Fitting a minibinder to a greasy, charge-rimmed helical surface

Exposed aliphatic side chains with charged residues around them pose a double problem: a binder must cover the greasy surface while leaving the charges access to water or a partner. The site here was of that kind, on a carboxymuconolactone decarboxylase-like domain-containing protein from unclassified candidate division NC10. All structures and binding effects below are computed estimates that only experiments could confirm.

The target sequence: MKERIILLAALAEAVAGGQPHRFEGLVKAAYEAGADREDLLTAVEIGRVIGEVSGPVLTEARATVQAWQWMVVHHLTHRANVEAKTRRRERWALSIPR

The starting design, an 82-residue helical minibinder: SDKEERKEIIKAIIMAVIRYVIERLKSASAGSDEEKKKSRIKEFKKRIKKRFDELAKEQGSLSADDYRDAVEDALKKFDKNA

Predicted complex (target, then binder):
């Protein structure tokens, strides 16, 4: 939890500071530390709200999180996968109205 | 359990970003007088309260109180250190 929070905070700071070159590395590192998509989007939105960032910066941050979703699918294939897939599906399903 | 974990994550992220922006405002105003620096920080504090209402509306969530609590905690901590 502590590593995940530090990396999510760093992502929010990068968003707030308009530093899109840092998004991919921070998103990847936060994912590897246990962040899920909701955590990442929350960090992006908090950075946006507090930092008054422009639309292009916000668009790039959201696009980076979406690319992370692609990487999560690839990573789940490597990790044998049913457990991570099930946990991810449950979390996704709970956050999206059916 | 998930609710308390999310509150901790939100609180920590909000604290860090508020600190970051305040430090940026201080740095950007280093050549300015103290009244302009204080005014910019005061404007920032008002703006973030308004903006967190917008965030809660966008998500349609019950998190508005969690966000406001975290903002208040962060601002109190900054005031003590300032």
């Amino acid at each position: 939890m502590k590593e995940r929070i530090i990396l999510l905070a760093a992502l929010a700071e990068a968003v707030a500071g308009g530093q899109p070159h840092r998004f991919e590395g921070l998103v990847k590192a936060a994912y590897e530390a246990g962040a899920d998509r909701e955590d990442l989007l929350t960090a992006v939105e908090i950075g946006r709200v507090i930092g008054e960032v422009s639309g292009p910066v916000l668009t790039e941050a959201r696009a980076t999180v979406q690319a992370w979703q692609w990487m999560v699918v690839h990573h789940l294939t490597h990790r044998a996968n049913v457990e991570a897939k099930t946990r991810r599906r449950e979390r996704w399903a709970l956050s999206i109205p059916r | 359990s998930d609710k308390e974990e999310r509150k901790e994550i939100i609180k920590a992220i909000i604290m860090a970003v508020i600190r970051y922006v305040i430090e940026r405002l201080k740095s950007a105003s280093a050549g300015s007088d103290e009244e302009k620096k204080k005014s910019r920080i005061k404007e920032f504090k008002k703006r973030i309260k308004k903006r967190f209402d917008e965030l809660a509306k966008e998500q349609g969530s019950l998190s508005a109180d969690d966000y406001r609590d975290a903002v208040e905690d962060a601002l109190k901590k900054f005031d003590k250190n300032a």

The binder's first two helices lay against the site. A script chose the swaps, making each mutant from the best design so far. Residues are the binder's unless marked as the target's.

The first mutant, Ile48 to Thr with Phe52 to His, underperformed the starting design in silico. Both original residues had packed against the target's Ile50, and Phe52 against its Val49 too. Thr48 only grazed the target's Val53 and His52 held no lasting contact, so polar replacements seemed a poor match for this patch.

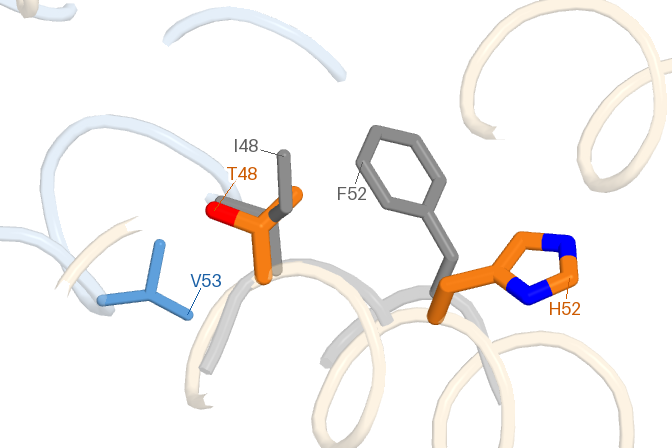
Ile48 to Thr and Phe52 to His near the target's Val53, with old side chains gray, new ones orange and target residues blue, as in all the close-ups. These views use one predicted model apiece and draw its polar contacts as dashes; the text follows the consensus of the predictions, so the two can differ.

Changing both Ile9 and Ile13 to Arg was predicted to impair binding severely, leaving no reliable pose. Ile9 had rested on the target's Ile5, and Ile13 on its Leu8, Ala43 and Ile46. Burying long, charged side chains there was probably too costly.

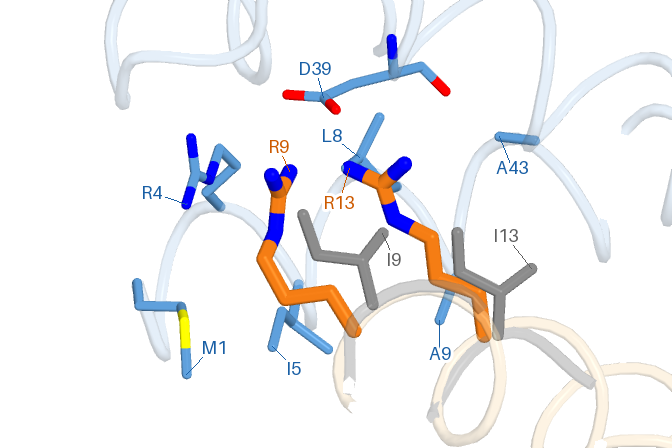
Ile9 to Arg and Ile13 to Arg, overlaid on the earlier pose near the target's Ile5, Leu8 and Ala43.

Ile10 to Tyr with Arg47 to His left predicted binding about the same. Where Ile10 had made little contact, Tyr10 hydrogen-bonded to the target's Asp39 and packed against its Thr42. His47, however, lost the salt bridge to the target's Glu52. Gain and loss may have cancelled.

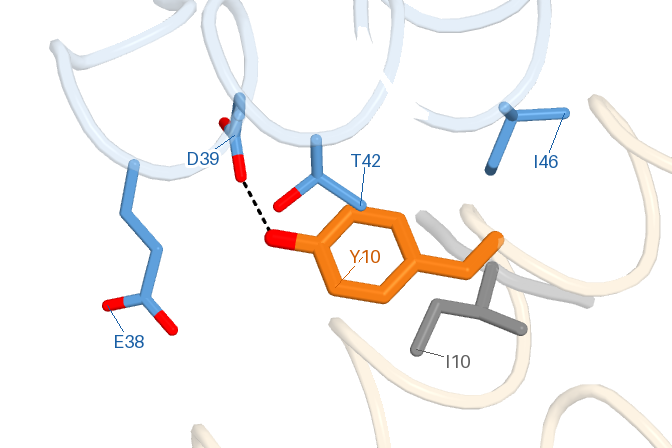
Ile10 to Tyr beside the target's Asp39 and Thr42.

With Val17 to Tyr, the modelled interface deteriorated drastically, and no dependable pose emerged. Valine had fitted against the target's Ala12 and Ile50, in a space apparently too tight for an aromatic ring.

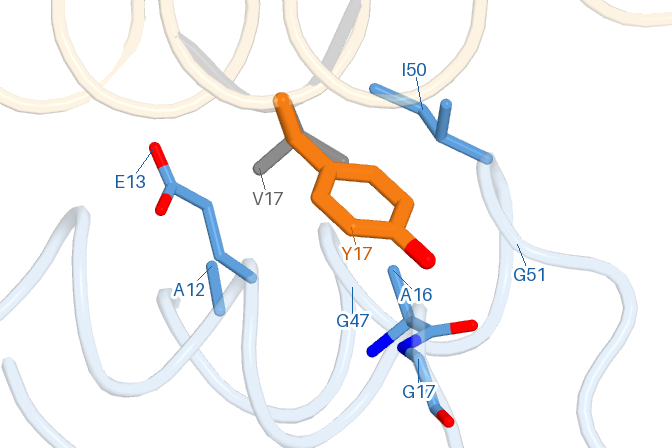
Val17 to Tyr, overlaid on the earlier pose near the target's Ala12 and Ile50.

Arg6 to Leu with Ile14 to Val performed on a par with the start in silico. Leu6 gave up salt bridges to the target's Glu38 and Asp39, while Val14 still reached its Ile46. New packing by Val21 and Leu25 on the target's Ser54 and Val57 may have compensated.

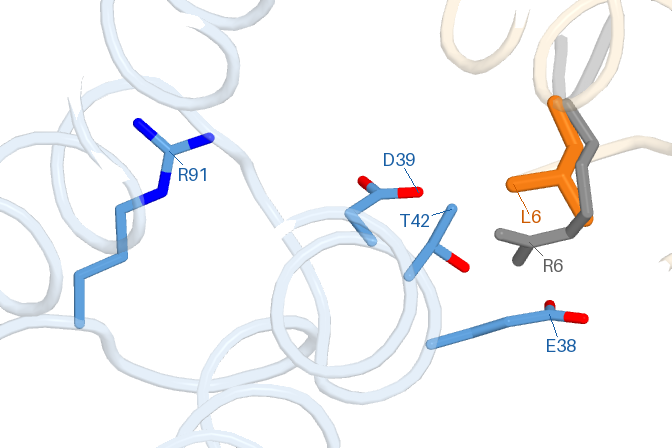
Arg6 to Leu near the target's Glu38, Asp39 and Thr42.

Arg6 to Met, on its own, was predicted to improve binding and became the best design so far. The salt bridges went, but flexible methionine lay against the target's Glu38 and Thr42, which leucine had only brushed. Val21 and Leu25 made the same new contacts as in the previous mutant, so those alone did not explain the gain.

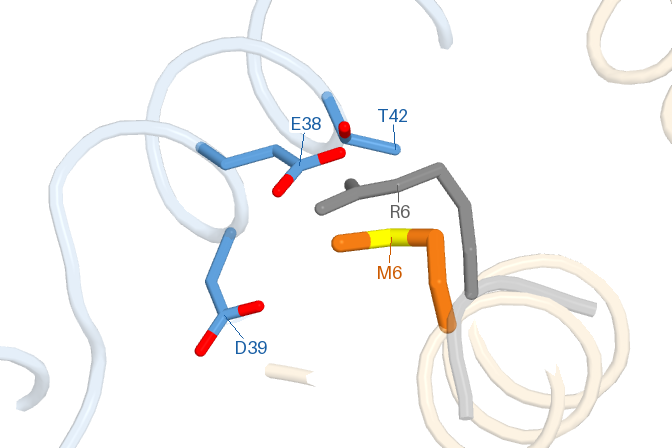
Arg6 to Met beside the target's Glu38, Asp39 and Thr42.

The mutant combining Val21 to Ile and Leu25 to Ile was predicted to bind far more weakly. Position 21 lost its contact with the target's Ser54, and position 25 left its Val57 and Leu58. The extra carbon at 21 may have pushed this end of the helix away, though neither swap was tested alone.

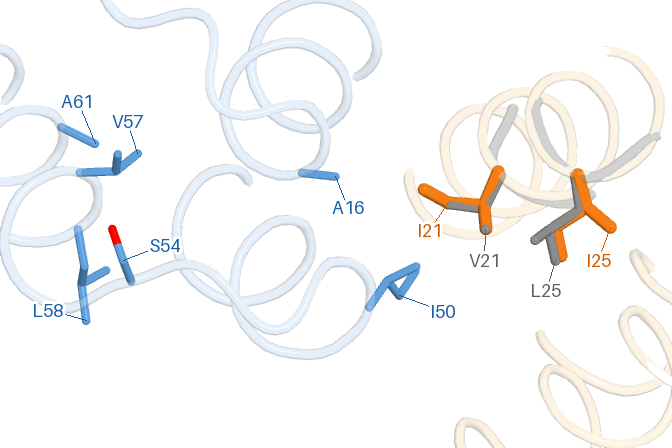
Val21 to Ile and Leu25 to Ile near the target's Ser54, Val57 and Leu58.

Tyr20 to Leu, Arg24 to Gln and Leu25 to Ile together outperformed the best design so far in silico, and all were carried forward. Leu20 kept the contact with the target's Glu13. Neutral Gln24 still touched the target's Leu58 but no longer set a positive charge beside its Arg62, plausibly relieving repulsion. With Val21 in place, Ile25 packed on the target's Val57 and Leu58, casting more suspicion on Ile21 in the previous mutant. Arg40 also gained a salt bridge to the target's Glu60.

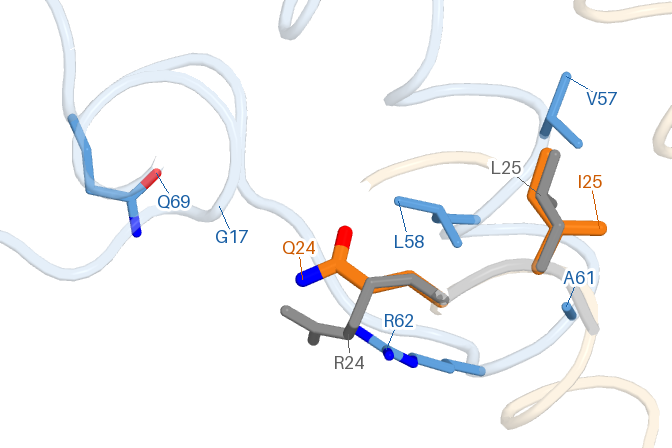
Arg24 to Gln and Leu25 to Ile near the target's Val57, Leu58 and Arg62.

Met6 to Arg, Ile48 to Val and Asp53 to Glu made the modelled interface deteriorate sharply. Arg6 formed salt bridges with the target's Asp36, Glu38 and Asp39, but Val48 lost hold of its Ile50 and Val53. Position 53 had no stable contact either way. The pose shifted and Val21 and Ile25 lost their packing, which the added charge pairs apparently could not offset.

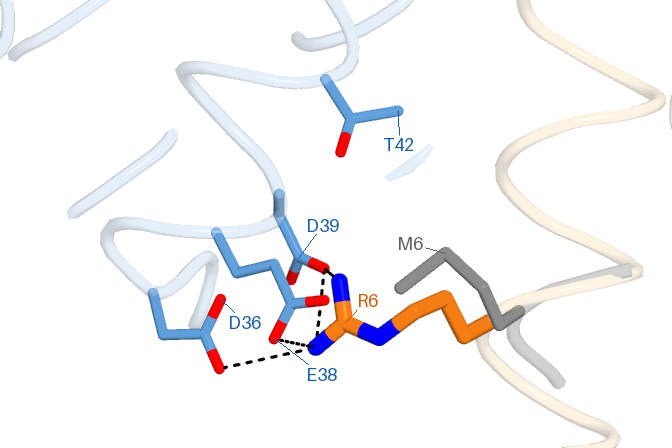
Met6 to Arg among the target's Asp36, Glu38 and Asp39.

Ala12 to Leu with Ser29 to His was predicted to impair binding. Leu12 packed more fully against the target's Ile5, His29 found no steady partner, and Arg40 slipped off the target's Ala61. These contacts offered no clear explanation.

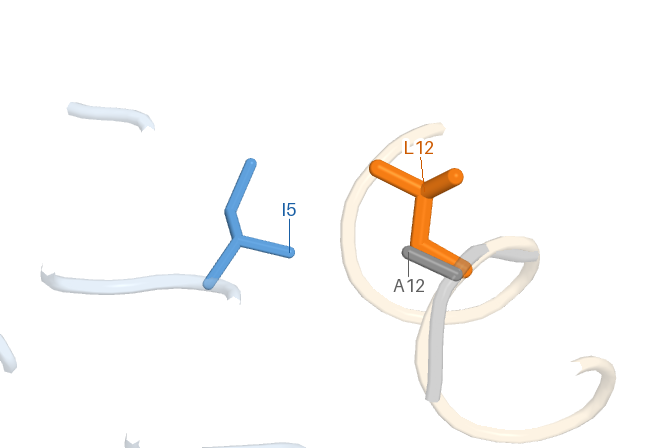
Ala12 to Leu beside the target's Ile5.

Met6 to Arg with Asp79 to Thr was predicted to bind more tightly, making it the best design so far. The restored Arg6 kept methionine's packing on the target's Glu38 and added a salt bridge to it. Position 79, on the third helix, made no steady target contact before or after. Elsewhere, Glu8 settled on the target's Ile5 and Glu43 on its Val57. Since methionine had earlier beaten arginine, the preference at 6 may depend on context, or Thr79 may have helped indirectly.

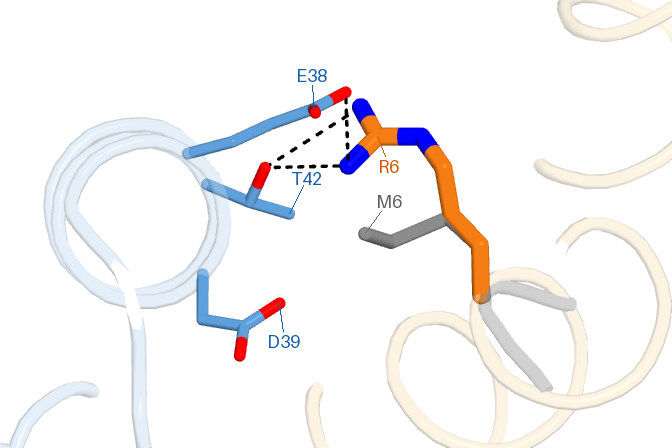
Met6 to Arg near the target's Glu38, Asp39 and Thr42.

Ile14 to Val, Ser29 to His and Glu43 to Arg underperformed in silico. Val14 stayed on the target's Ile46 and His29 reached its Ala61. Arg43 formed no salt bridge with the target's nearby Glu60, and packing on its Val57 faded at positions 40 and 43, a possible cause despite Phe44 moving in.

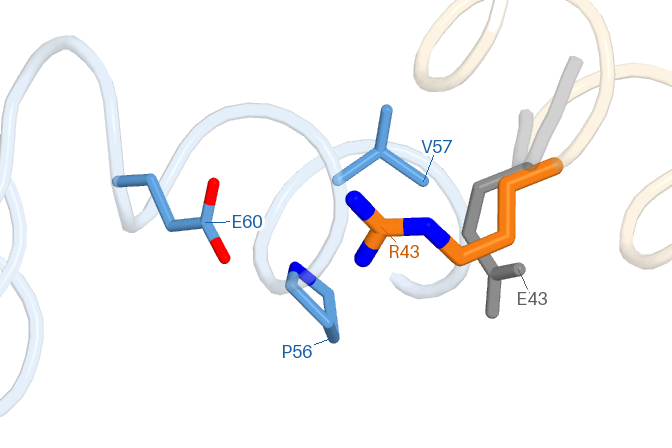
Glu43 to Arg near the target's Pro56, Val57 and Glu60.

Predicted binding was much weaker after Gln24 to Arg and Phe52 to Leu. Arg24 left the target's Leu58, and Leu52 only skimmed its Val49, where the larger ring had covered Ile50 as well. The pose shifted, taking Val21 and Ile25 off the target's Ser54 and Val57. Either swap could have been responsible.

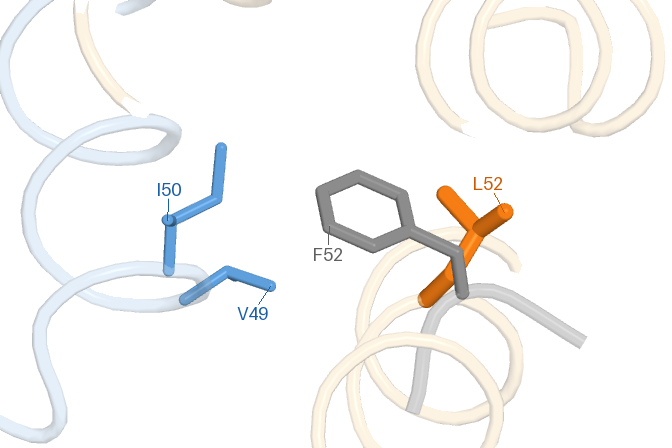
Phe52 to Leu beside the target's Val49 and Ile50.

Ile48 to Val alone was predicted to impair binding. Shorter by one carbon, valine hardly reached the target's Ile50 and no longer packed on its Val53, while Gln24 and Ile25 came off its Leu58. Isoleucine's reach seemed to matter, which may partly explain the earlier mutants with Thr or Val here.

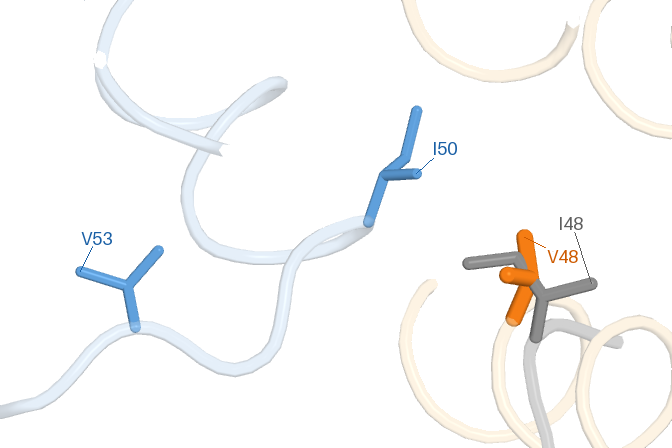
Ile48 to Val beside the target's Ile50 and Val53.

Ile18 to Glu with Arg51 to Asn underperformed by a wide margin in silico. Asn51 kept contact with the target's Val53 and removed a like charge from beside its Arg48, which should have been favorable. Position 18 only grazed the target's Ile50 either way, but a carboxylate next to that greasy surface may have been costly or disturbed the binder's own packing.

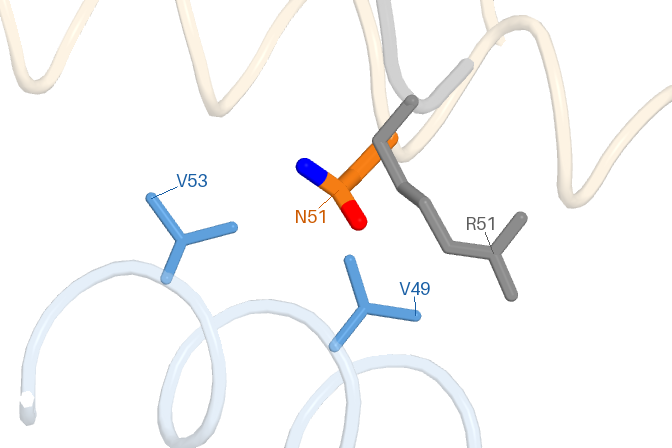
Arg51 to Asn near the target's Val49 and Val53.

The modelled interface deteriorated greatly with Ser29 to His, Phe52 to Leu and Asp53 to Glu. None of the new side chains held a contact, but only Phe52 had any to lose, with the target's Val49 and Ile50. That again pointed to the ring, without isolating it.

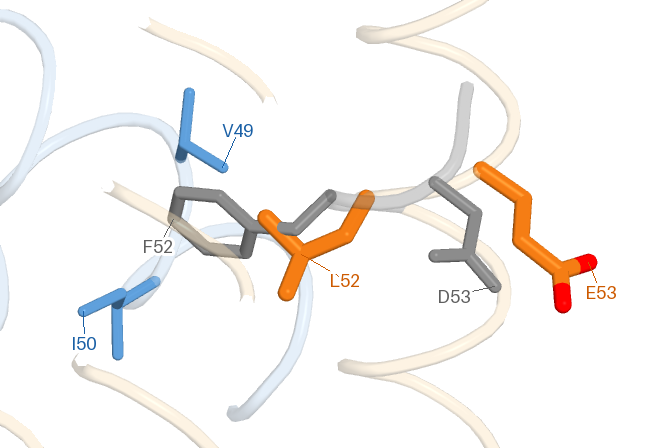
Phe52 to Leu and Asp53 to Glu near the target's Val49 and Ile50.

Arg40 to Ala made little difference to predicted binding and was not kept. It removed the salt bridge to the target's Glu60 and most of that position's contact with its Val57, onto which Phe44 now packed. This peripheral charge pair appeared dispensable.

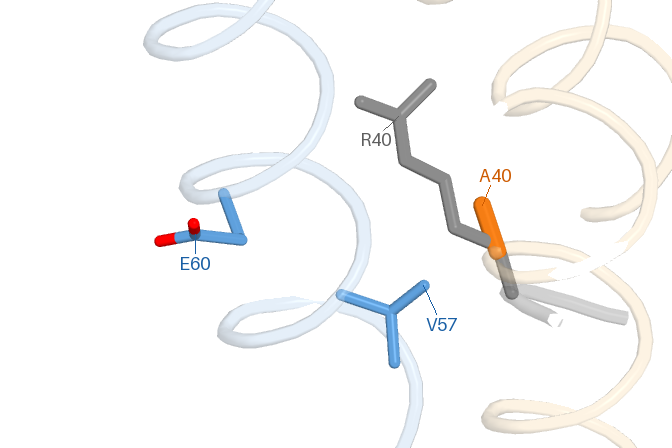
Arg40 to Ala near the target's Val57 and Glu60.

The overall best design came from the Met6 to Arg and Asp79 to Thr mutant. It far outperformed the start in silico, with a confidently modelled interface. Position 6 had come full circle, so the net swaps were Tyr20 to Leu, Arg24 to Gln, Leu25 to Ile and Asp79 to Thr.

Its sequence: SDKEERKEIIKAIIMAVIRLVIEQIKSASAGSDEEKKKSRIKEFKKRIKKRFDELAKEQGSLSADDYRDAVEDALKKFTKNA

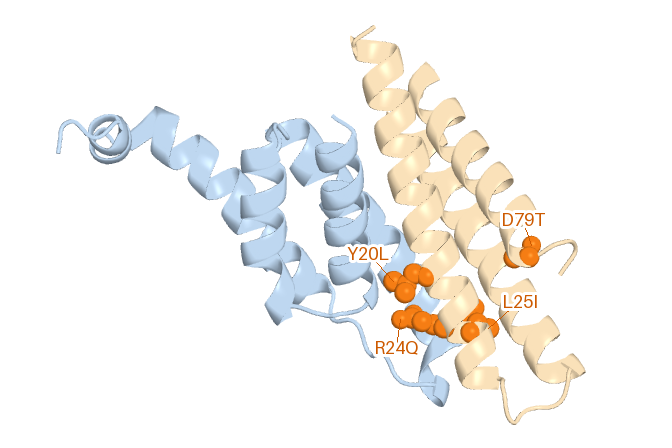
The final complex, with the target pale blue, the binder pale orange and side chains that differ from the start as orange spheres.

For this target, the predictions favor a closely fitted hydrophobic face. On the first helix, that means Ile9 and Ile13 against the target's Ile5, Leu8 and Ile46, a compact Val17 against its Ala12 and Ile50, and Val21 and Ile25 along its Ser54, Val57 and Leu58. On the second, it means a full-length Ile48 and probably an aromatic Phe52 over the target's Val49, Ile50 and Val53. At the rim, they lean toward a neutral residue at 24, near the target's Arg62, and a long Arg or Met at 6, against its Glu38. They disfavor charge within or beside the hydrophobic face, extra bulk at 17 and probably 21, smaller side chains at 48 and 52, and salt bridges gained at the expense of packing.